# A nanobody against a Ruminococcus CarD-like protein

The starting design was a nanobody (VHH) that could not be placed on its target with any confidence. That target was a CarD-like/TRCF RNAP-interacting domain-containing protein from Ruminococcus, and the sequence used may be a single domain of it.

Target sequence: MKYNIGEHVVYCSGEICLVDSIVKRSFDGINEIEYYKLIPISTNKSSYYIPCKNCKAKVRNLLTKEEIYELIDEMPNMSVQWCEDKNKRKILFHSVLRSDDYHKLIEMMHSIYVQRESQREKGKKLLAADERAMNDAERMIHQEFAFVLGISENKVEEFIEERLCK

Starting nanobody: QVQLVESGGGLVQAGGSLRLSCAASGFTSNIVAYHWYRQAPGKEREWVAAINVKDDSTHYADSVKGRFTISRDNAKNTVYLQMNSLKPEDTAVYYCNVIRRVAPGLLAEYWGQGTQVTVSA

A model of the two together, with the target as the first chain:
Amino acid sequence: MKYNIGEHVVYCSGEICLVDSIVKRSFDGINEIEYYKLIPISTNKSSYYIPCKNCKAKVRNLLTKEEIYELIDEMPNMSVQWCEDKNKRKILFHSVLRSDDYHKLIEMMHSIYVQRESQREKGKKLLAADERAMNDAERMIHQEFAFVLGISENKVEEFIEERLCK
Amino acid sequence: QVQLVESGGGLVQAGGSLRLSCAASGFTSNIVAYHWYRQAPGKEREWVAAINVKDDSTHYADSVKGRFTISRDNAKNTVYLQMNSLKPEDTAVYYCNVIRRVAPGLLAEYWGQGTQVTVSA
């Protein structure tokens, strides 16, 4: 059994779902097979189903508190690499945002942060596409961190800053 | 997101017929199946019929076989339930249900608001 009833998982678009039950259903009208029924925490109008066997869905367990602490603690040491070609950078950021790799996501956020500060010192601002990528990444991080830590989404940035100032 | 709008419910005498429609709109790509369910007062929601989009194969609950026919119009993203020889025990709220593949290995299920069917003796 890959997932436990009552635990929460994340679909690769950043949506947090409750593993509600295992059901035997015939969604193709032909074969009954077993599915995990997933209920999004953000809505009550839809359900998701993933097969219990041979699942190819990009669904993962939530981070643990310890994993979140480790991610935050690693933020100052993560690599900063800025792709100067805006078109290549846009493709790279889109790939990172769709990945299941929070290290790459945080590295991307750090690189954008460094670039924003460098441009601000010169009286300039980031391209709109770069700001959108940062905002999308922040939203993903804030949702999961807030849920796991048991705090409001608007307190996540403060939590991160306080931990890093130690 | 998929939005579902049912229509065609109403009051009919036993032995009569009704045709329910359910129009799907929004993100309707990769719909794999349409279902009809019903729920009578004080009872659990029960499955009625299904149509598979891939091959248009149909399946029915024993209680409605031979009386109900599910069909669809692919051009309109609409599924129908033709209900003939209606009985008072067919009285229920009828729900449209859509199954959509949103990603490899991931199915989403969507429900309509339902339409009332009342069959008088």

All structures were generated computationally, and the effects on binding were predicted by scoring them rather than measured. Residues are numbered sequentially along each chain, not by an antibody scheme. Each candidate was made from, and compared with, the best design so far, called the reference.

## The middle of CDR3

The first candidate carried Leu107Arg in the binder's CDR3 loop, where the leucine had no contacts that could be trusted. It scored below the starting design, which remained the reference. The arginine version could not be placed reliably either, so no contact explained the cost of trading a hydrophobic side chain for a charged one.

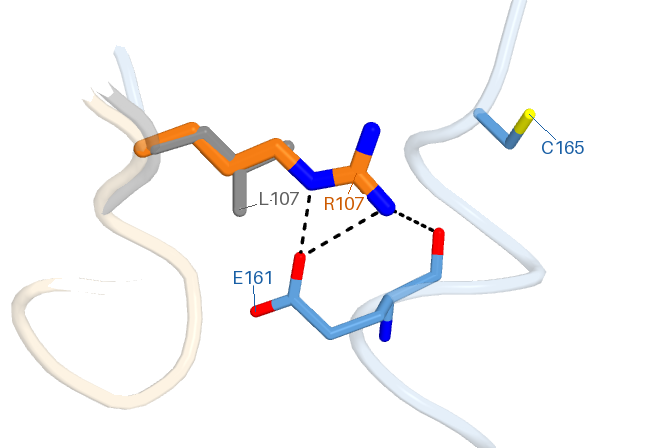
Leu107Arg near target Glu161 and Cys165, with the earlier binder superimposed on the new pose, the old side chain in gray, the new one in orange and target residues in blue. Only one of the repeated predictions is pictured each time, with dashes for its possible hydrogen bonds; the text follows the consensus of the predictions, so the two can differ.

Leu106Val shortened the neighbouring leucine, whose partners were equally uncertain. The modelled interface improved, and this candidate became the reference. The binder now had a credible pose, with Val106 resting against target Tyr11, Ile50 and Lys58. A compact hydrophobic group plausibly suited this patch, which offered an aromatic ring, an aliphatic side chain and the carbon stem of a lysine.

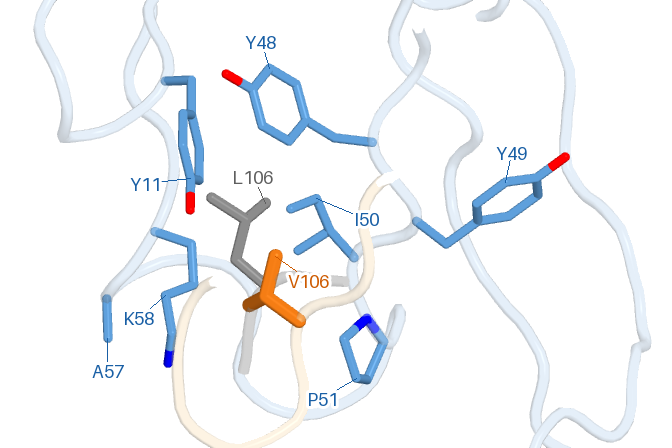
Leu106Val among target Tyr11, Tyr48, Tyr49, Ile50, Pro51, Ala57 and Lys58.

## Along CDR3 and across to CDR2

Near the end of CDR3, binder Tyr110 lay against target Ser46. With Tyr110Asn the modelled interaction got weaker, and the swap was dropped. Asparagine only grazed target Lys45 and Ser46. The short amide may have been a poor match for this spot, though lighter contact need not have been the cause.

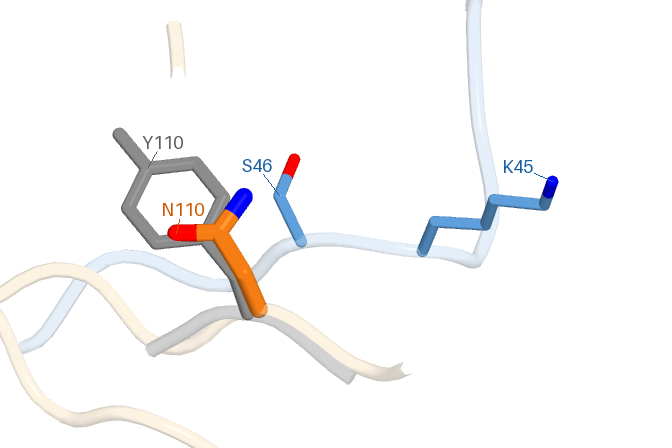
Tyr110Asn beside target Lys45 and Ser46.

Ala103Asp put a carboxylate where the binder's alanine had just brushed target Lys58. This candidate scored above the reference and replaced it. Asp103 formed a hydrogen bond to target Tyr11, something a methyl side chain cannot do, and this was the likely source of the gain. The nearby lysine may also have made a negative charge welcome, although no salt bridge appeared in this model.

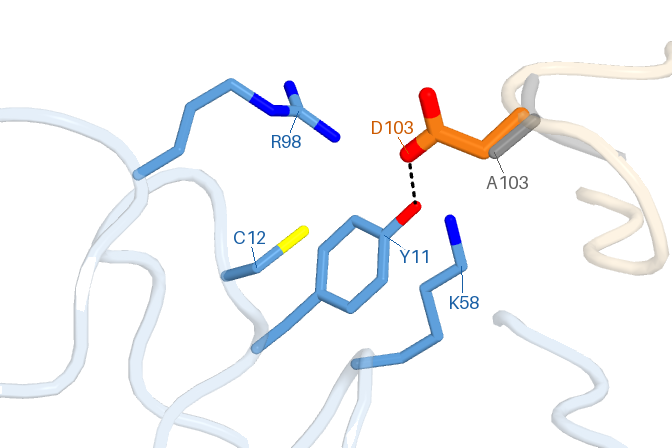
Ala103Asp with target Tyr11, Cys12, Lys58 and Arg98.

Binder Ala108 sat against target Tyr48, and Ala108Gly removed its methyl group. The modelled interface was essentially unchanged, so alanine stayed. Glycine gave up the packing with Tyr48 and made only faint contact with target Ser47, suggesting that the methyl contributed little.

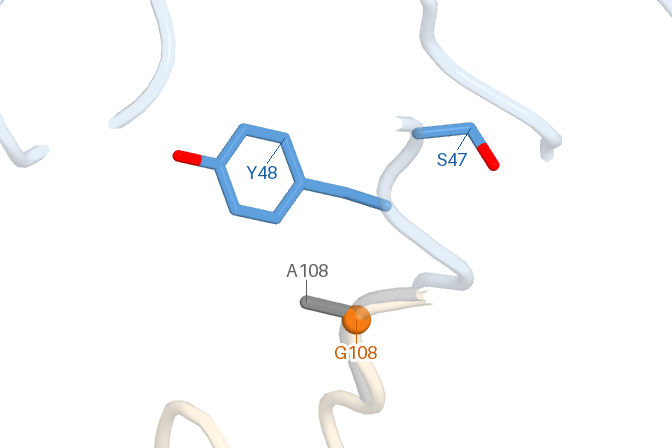
Ala108Gly next to target Ser47 and Tyr48.

Pro104Lys exchanged a rigid binder residue, lightly in touch with target Lys58, for a flexible, positively charged one. It scored about level with the reference and was not kept. The new lysine had the same glancing contact, while the hydrogen bond from binder Asp103 to target Tyr11 disappeared. The contacts did not explain why that loss was tolerated, but it suggested that the bond was not the whole benefit of the aspartate.

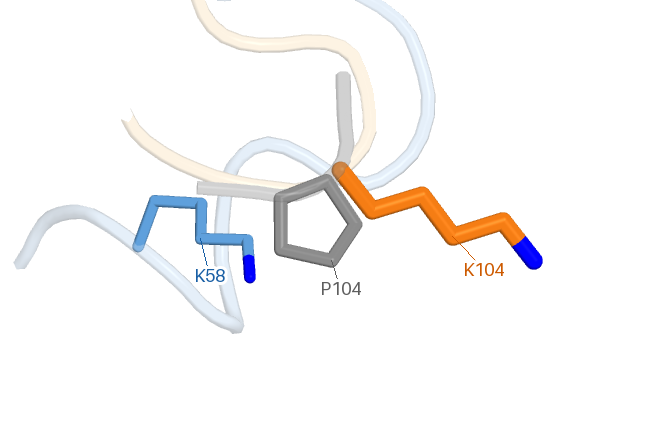
Pro104Lys alongside target Lys58.

In CDR2, Asn52Thr altered a binder residue that had no consistent contact with the target. The modelled interaction stayed much as it was, and asparagine was retained. Threonine found no lasting partner either, so the position probably lay outside the working interface.

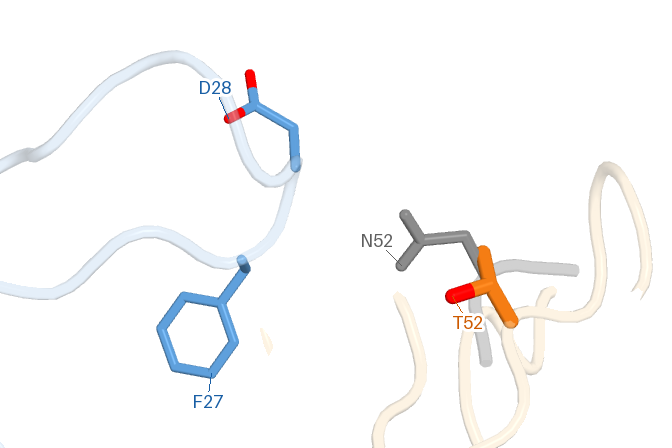
Asn52Thr shown with target Phe27 and Asp28.

## Where CDR3 paired with the target strand

Binder Leu107 leaned on target Phe27, and its backbone was hydrogen-bonded to that of target Tyr49. Leu107Ile moved the branch point of the side chain without changing its size. The modelled interaction got stronger, and Ile107 joined Val106 and Asp103 in the reference. Isoleucine kept the same packing partner and backbone bond, so the contacts alone did not account for the gain. One possibility is that a beta-branched residue, which favors an extended backbone, steadied the pairing with the target strand.

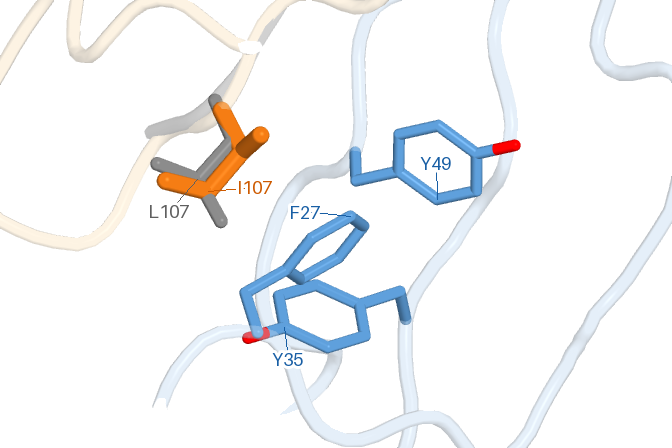
Leu107Ile with target Phe27, Tyr35 and Tyr49.

Tyr110Met replaced the binder ring that lay on target Ser46 with a flexible, nonpolar chain. The candidate scored on a par with the reference, which kept its tyrosine. Methionine only skimmed target Lys45 and Ser46, as asparagine had, yet without the penalty. Lost packing was therefore unlikely to explain the earlier result by itself. Asparagine's greater polarity or lower preference for strands may have mattered, though the two swaps were made in different references.

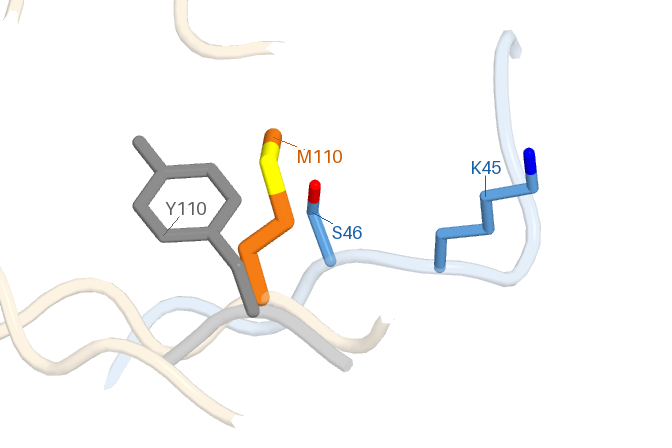
Tyr110Met near target Lys45 and Ser46.

Ala108Gly came up again, now with Ile107 beside it, and once more removed the methyl that met target Tyr48. The modelled interface neither improved nor deteriorated appreciably, and the swap was left behind. Glycine lightly touched target Ser47, while binder Ile107 gained packing against target Tyr49. That may have offered some compensation, but glycine had also been tolerated without it.

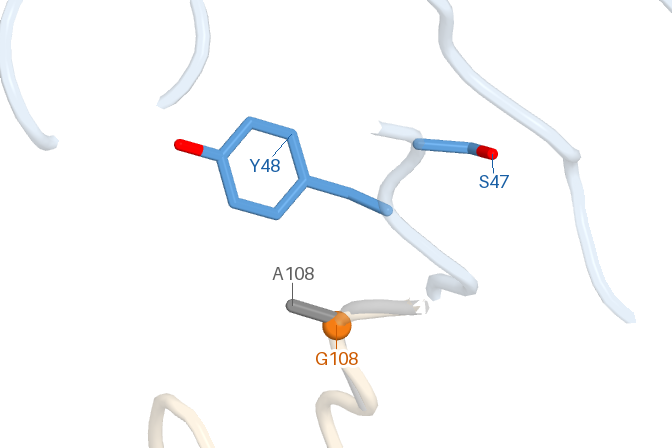
Ala108Gly with target Ser47 and Tyr48.

Ala108Thr instead enlarged the binder side chain facing target Tyr48. Here the modelled interface deteriorated, so alanine remained. Threonine still lay against Tyr48, and no lost contact accounted for the result. Since alanine and glycine were both acceptable, the extra bulk or the hydroxyl may have fitted poorly beside the ring. Beta-branching was evidently no general advantage along this stretch.

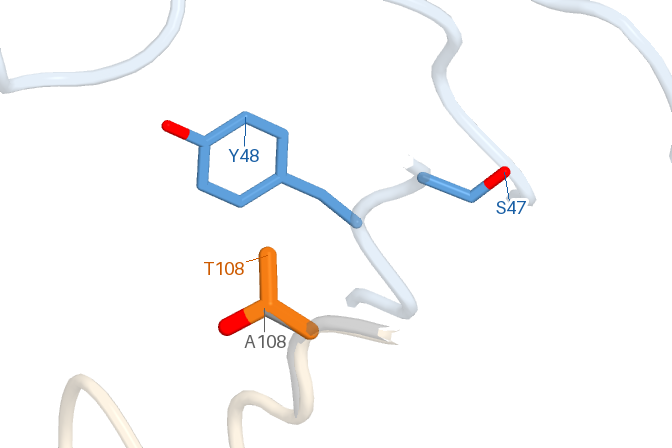
Ala108Thr beside target Ser47 and Tyr48.

## The target strand and its neighbouring side chains

Val106Ala trimmed the binder residue nestled against target Tyr11, Ile50 and Lys58. This candidate scored close to the reference, and valine was kept. Alanine made only slight contact with target Tyr11, Tyr49, Ile50 and Pro51, but binder Asp103 picked up packing against target Ala57. A small adjustment of the loop may have offset the loss. Taken with the starting leucine, this suggested that compactness mattered more at position 106 than filling the patch.

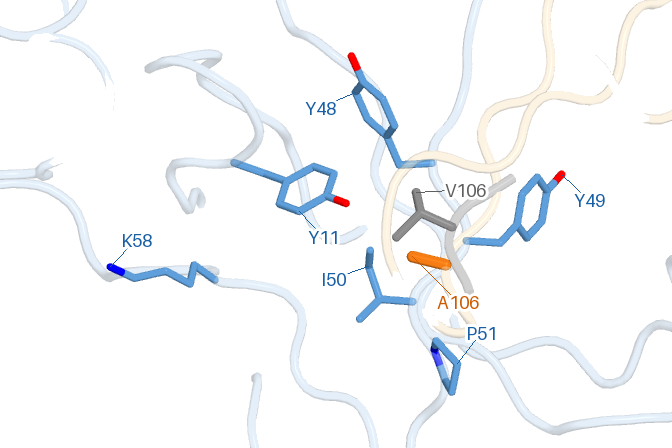
Val106Ala among target Tyr11, Tyr48, Tyr49, Ile50, Pro51 and Lys58.

Ile107Trp placed a large aromatic group where isoleucine touched target Phe27 and paired with the backbone of target Tyr49. The modelled interaction was about as strong as before, and the reference stood. Tryptophan preserved both contacts and reached target Tyr35, adding packing and a hydrogen bond there. Meanwhile, binder Val106 lost its packing with target Tyr11 and Lys58, so the local gains were perhaps cancelled next door.

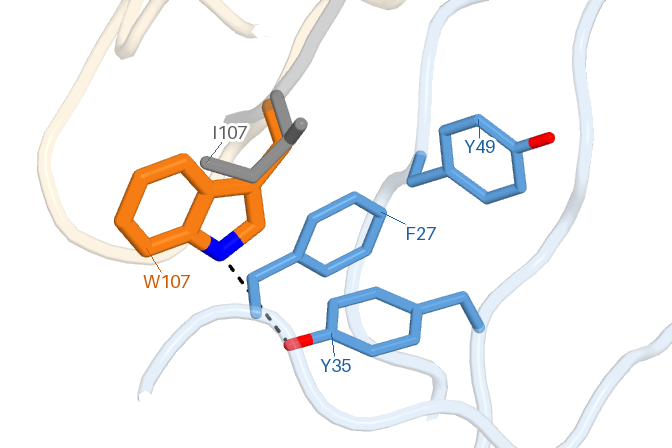
Ile107Trp with target Phe27, Tyr35 and Tyr49.

Binder Gly105 was in marginal contact with target Tyr35, Tyr49 and Pro51 before Gly105Trp gave it a bulky side chain. The swap made no clear difference to the modelled interface's score and was not adopted. Tryptophan settled against target Pro51, and binder Asp103 traded its hydrogen bond to target Tyr11 for a salt bridge with target Lys58. Binder Ile107 and Gln113 also gained packing against target Tyr49 and Lys45, respectively. The additions may have been balanced by the lost bond or by strain from replacing a loop glycine.

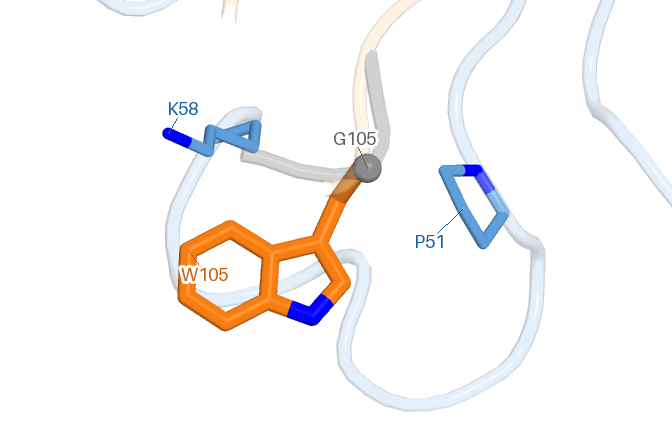
Gly105Trp next to target Pro51 and Lys58.

Tyr110Thr put a small hydroxyl-bearing residue in place of the binder tyrosine resting on target Ser46. The result scored roughly even with the reference, so tyrosine stayed. Threonine formed a hydrogen bond to Ser46, which plausibly stood in for the ring's packing. Asparagine, also small and polar, had made no such bond.

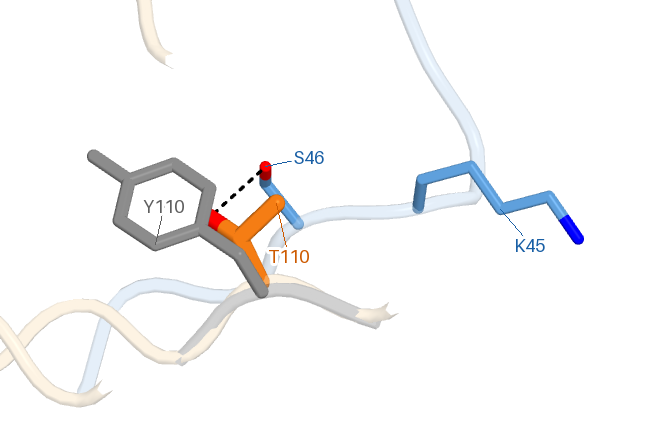
Tyr110Thr alongside target Lys45 and Ser46.

Ile107Phe introduced a phenyl ring at the binder position that met target Phe27 through its side chain and target Tyr49 through its backbone. The modelled interaction held steady, and isoleucine was retained. Phenylalanine maintained those contacts and added packing with target Tyr35, while binder Gln113 came to rest on target Lys45. As with tryptophan, reaching Tyr35 brought no net benefit, possibly because it meant giving up isoleucine's backbone preference.

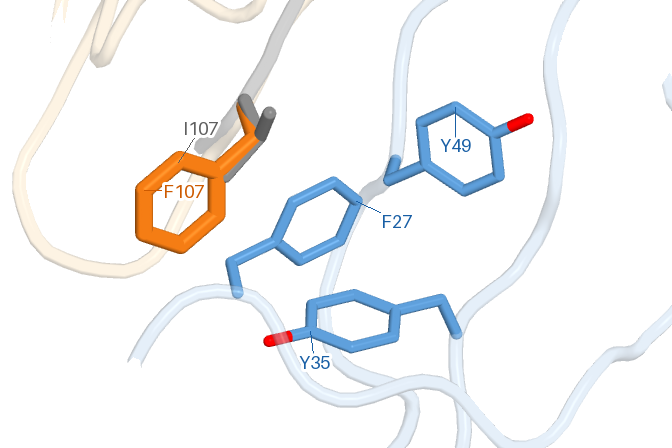
Ile107Phe among target Phe27, Tyr35 and Tyr49.

## The interface as a whole

The best design was the candidate combining Ala103Asp, Leu106Val and Leu107Ile. It scored far above the starting nanobody, and its interface was predicted with moderate confidence.

Final sequence: QVQLVESGGGLVQAGGSLRLSCAASGFTSNIVAYHWYRQAPGKEREWVAAINVKDDSTHYADSVKGRFTISRDNAKNTVYLQMNSLKPEDTAVYYCNVIRRVDPGVIAEYWGQGTQVTVSA

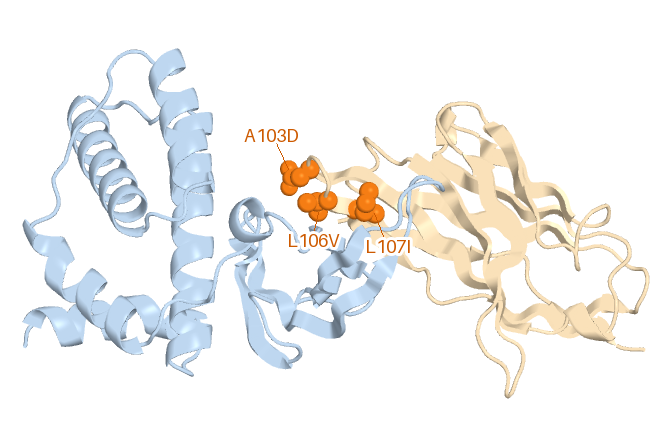
The whole final complex, with the target in pale blue, the binder in pale orange and side chains that differ from the start as orange spheres.

The predictions favored a CDR3 that ran alongside the target strand containing Ser46 to Pro51. Binder Ile107, Glu109 and framework Trp111 made backbone hydrogen bonds with target Tyr49, Ser47 and Lys45, respectively. Glu109 also formed a salt bridge with target Arg25, and both packed against and hydrogen-bonded to Tyr49. Binder Ile99 and Val102 lay on target Phe27 and Tyr48, respectively, and binder Gln1 hydrogen-bonded to target Glu15. Of these binder positions only 107 was varied, so the importance of the others rested on the modelled contacts alone.

Among the side chains tried, the predictions favored aspartate at binder position 103, near target Tyr11 and Lys58, and a compact hydrophobic residue at 106, either valine or alanine. At 107 they preferred isoleucine to leucine against target Phe27, with phenylalanine and tryptophan doing about as well as isoleucine. Position 108 was best kept small, while 110 accepted tyrosine, methionine or threonine. The swaps at 52, 104 and 105 offered no predicted gain, even where contacts were added. The models argued against leucine at 106, threonine at 108 and asparagine at 110, and also against arginine at 107, although that was tried only before the binder had a dependable pose.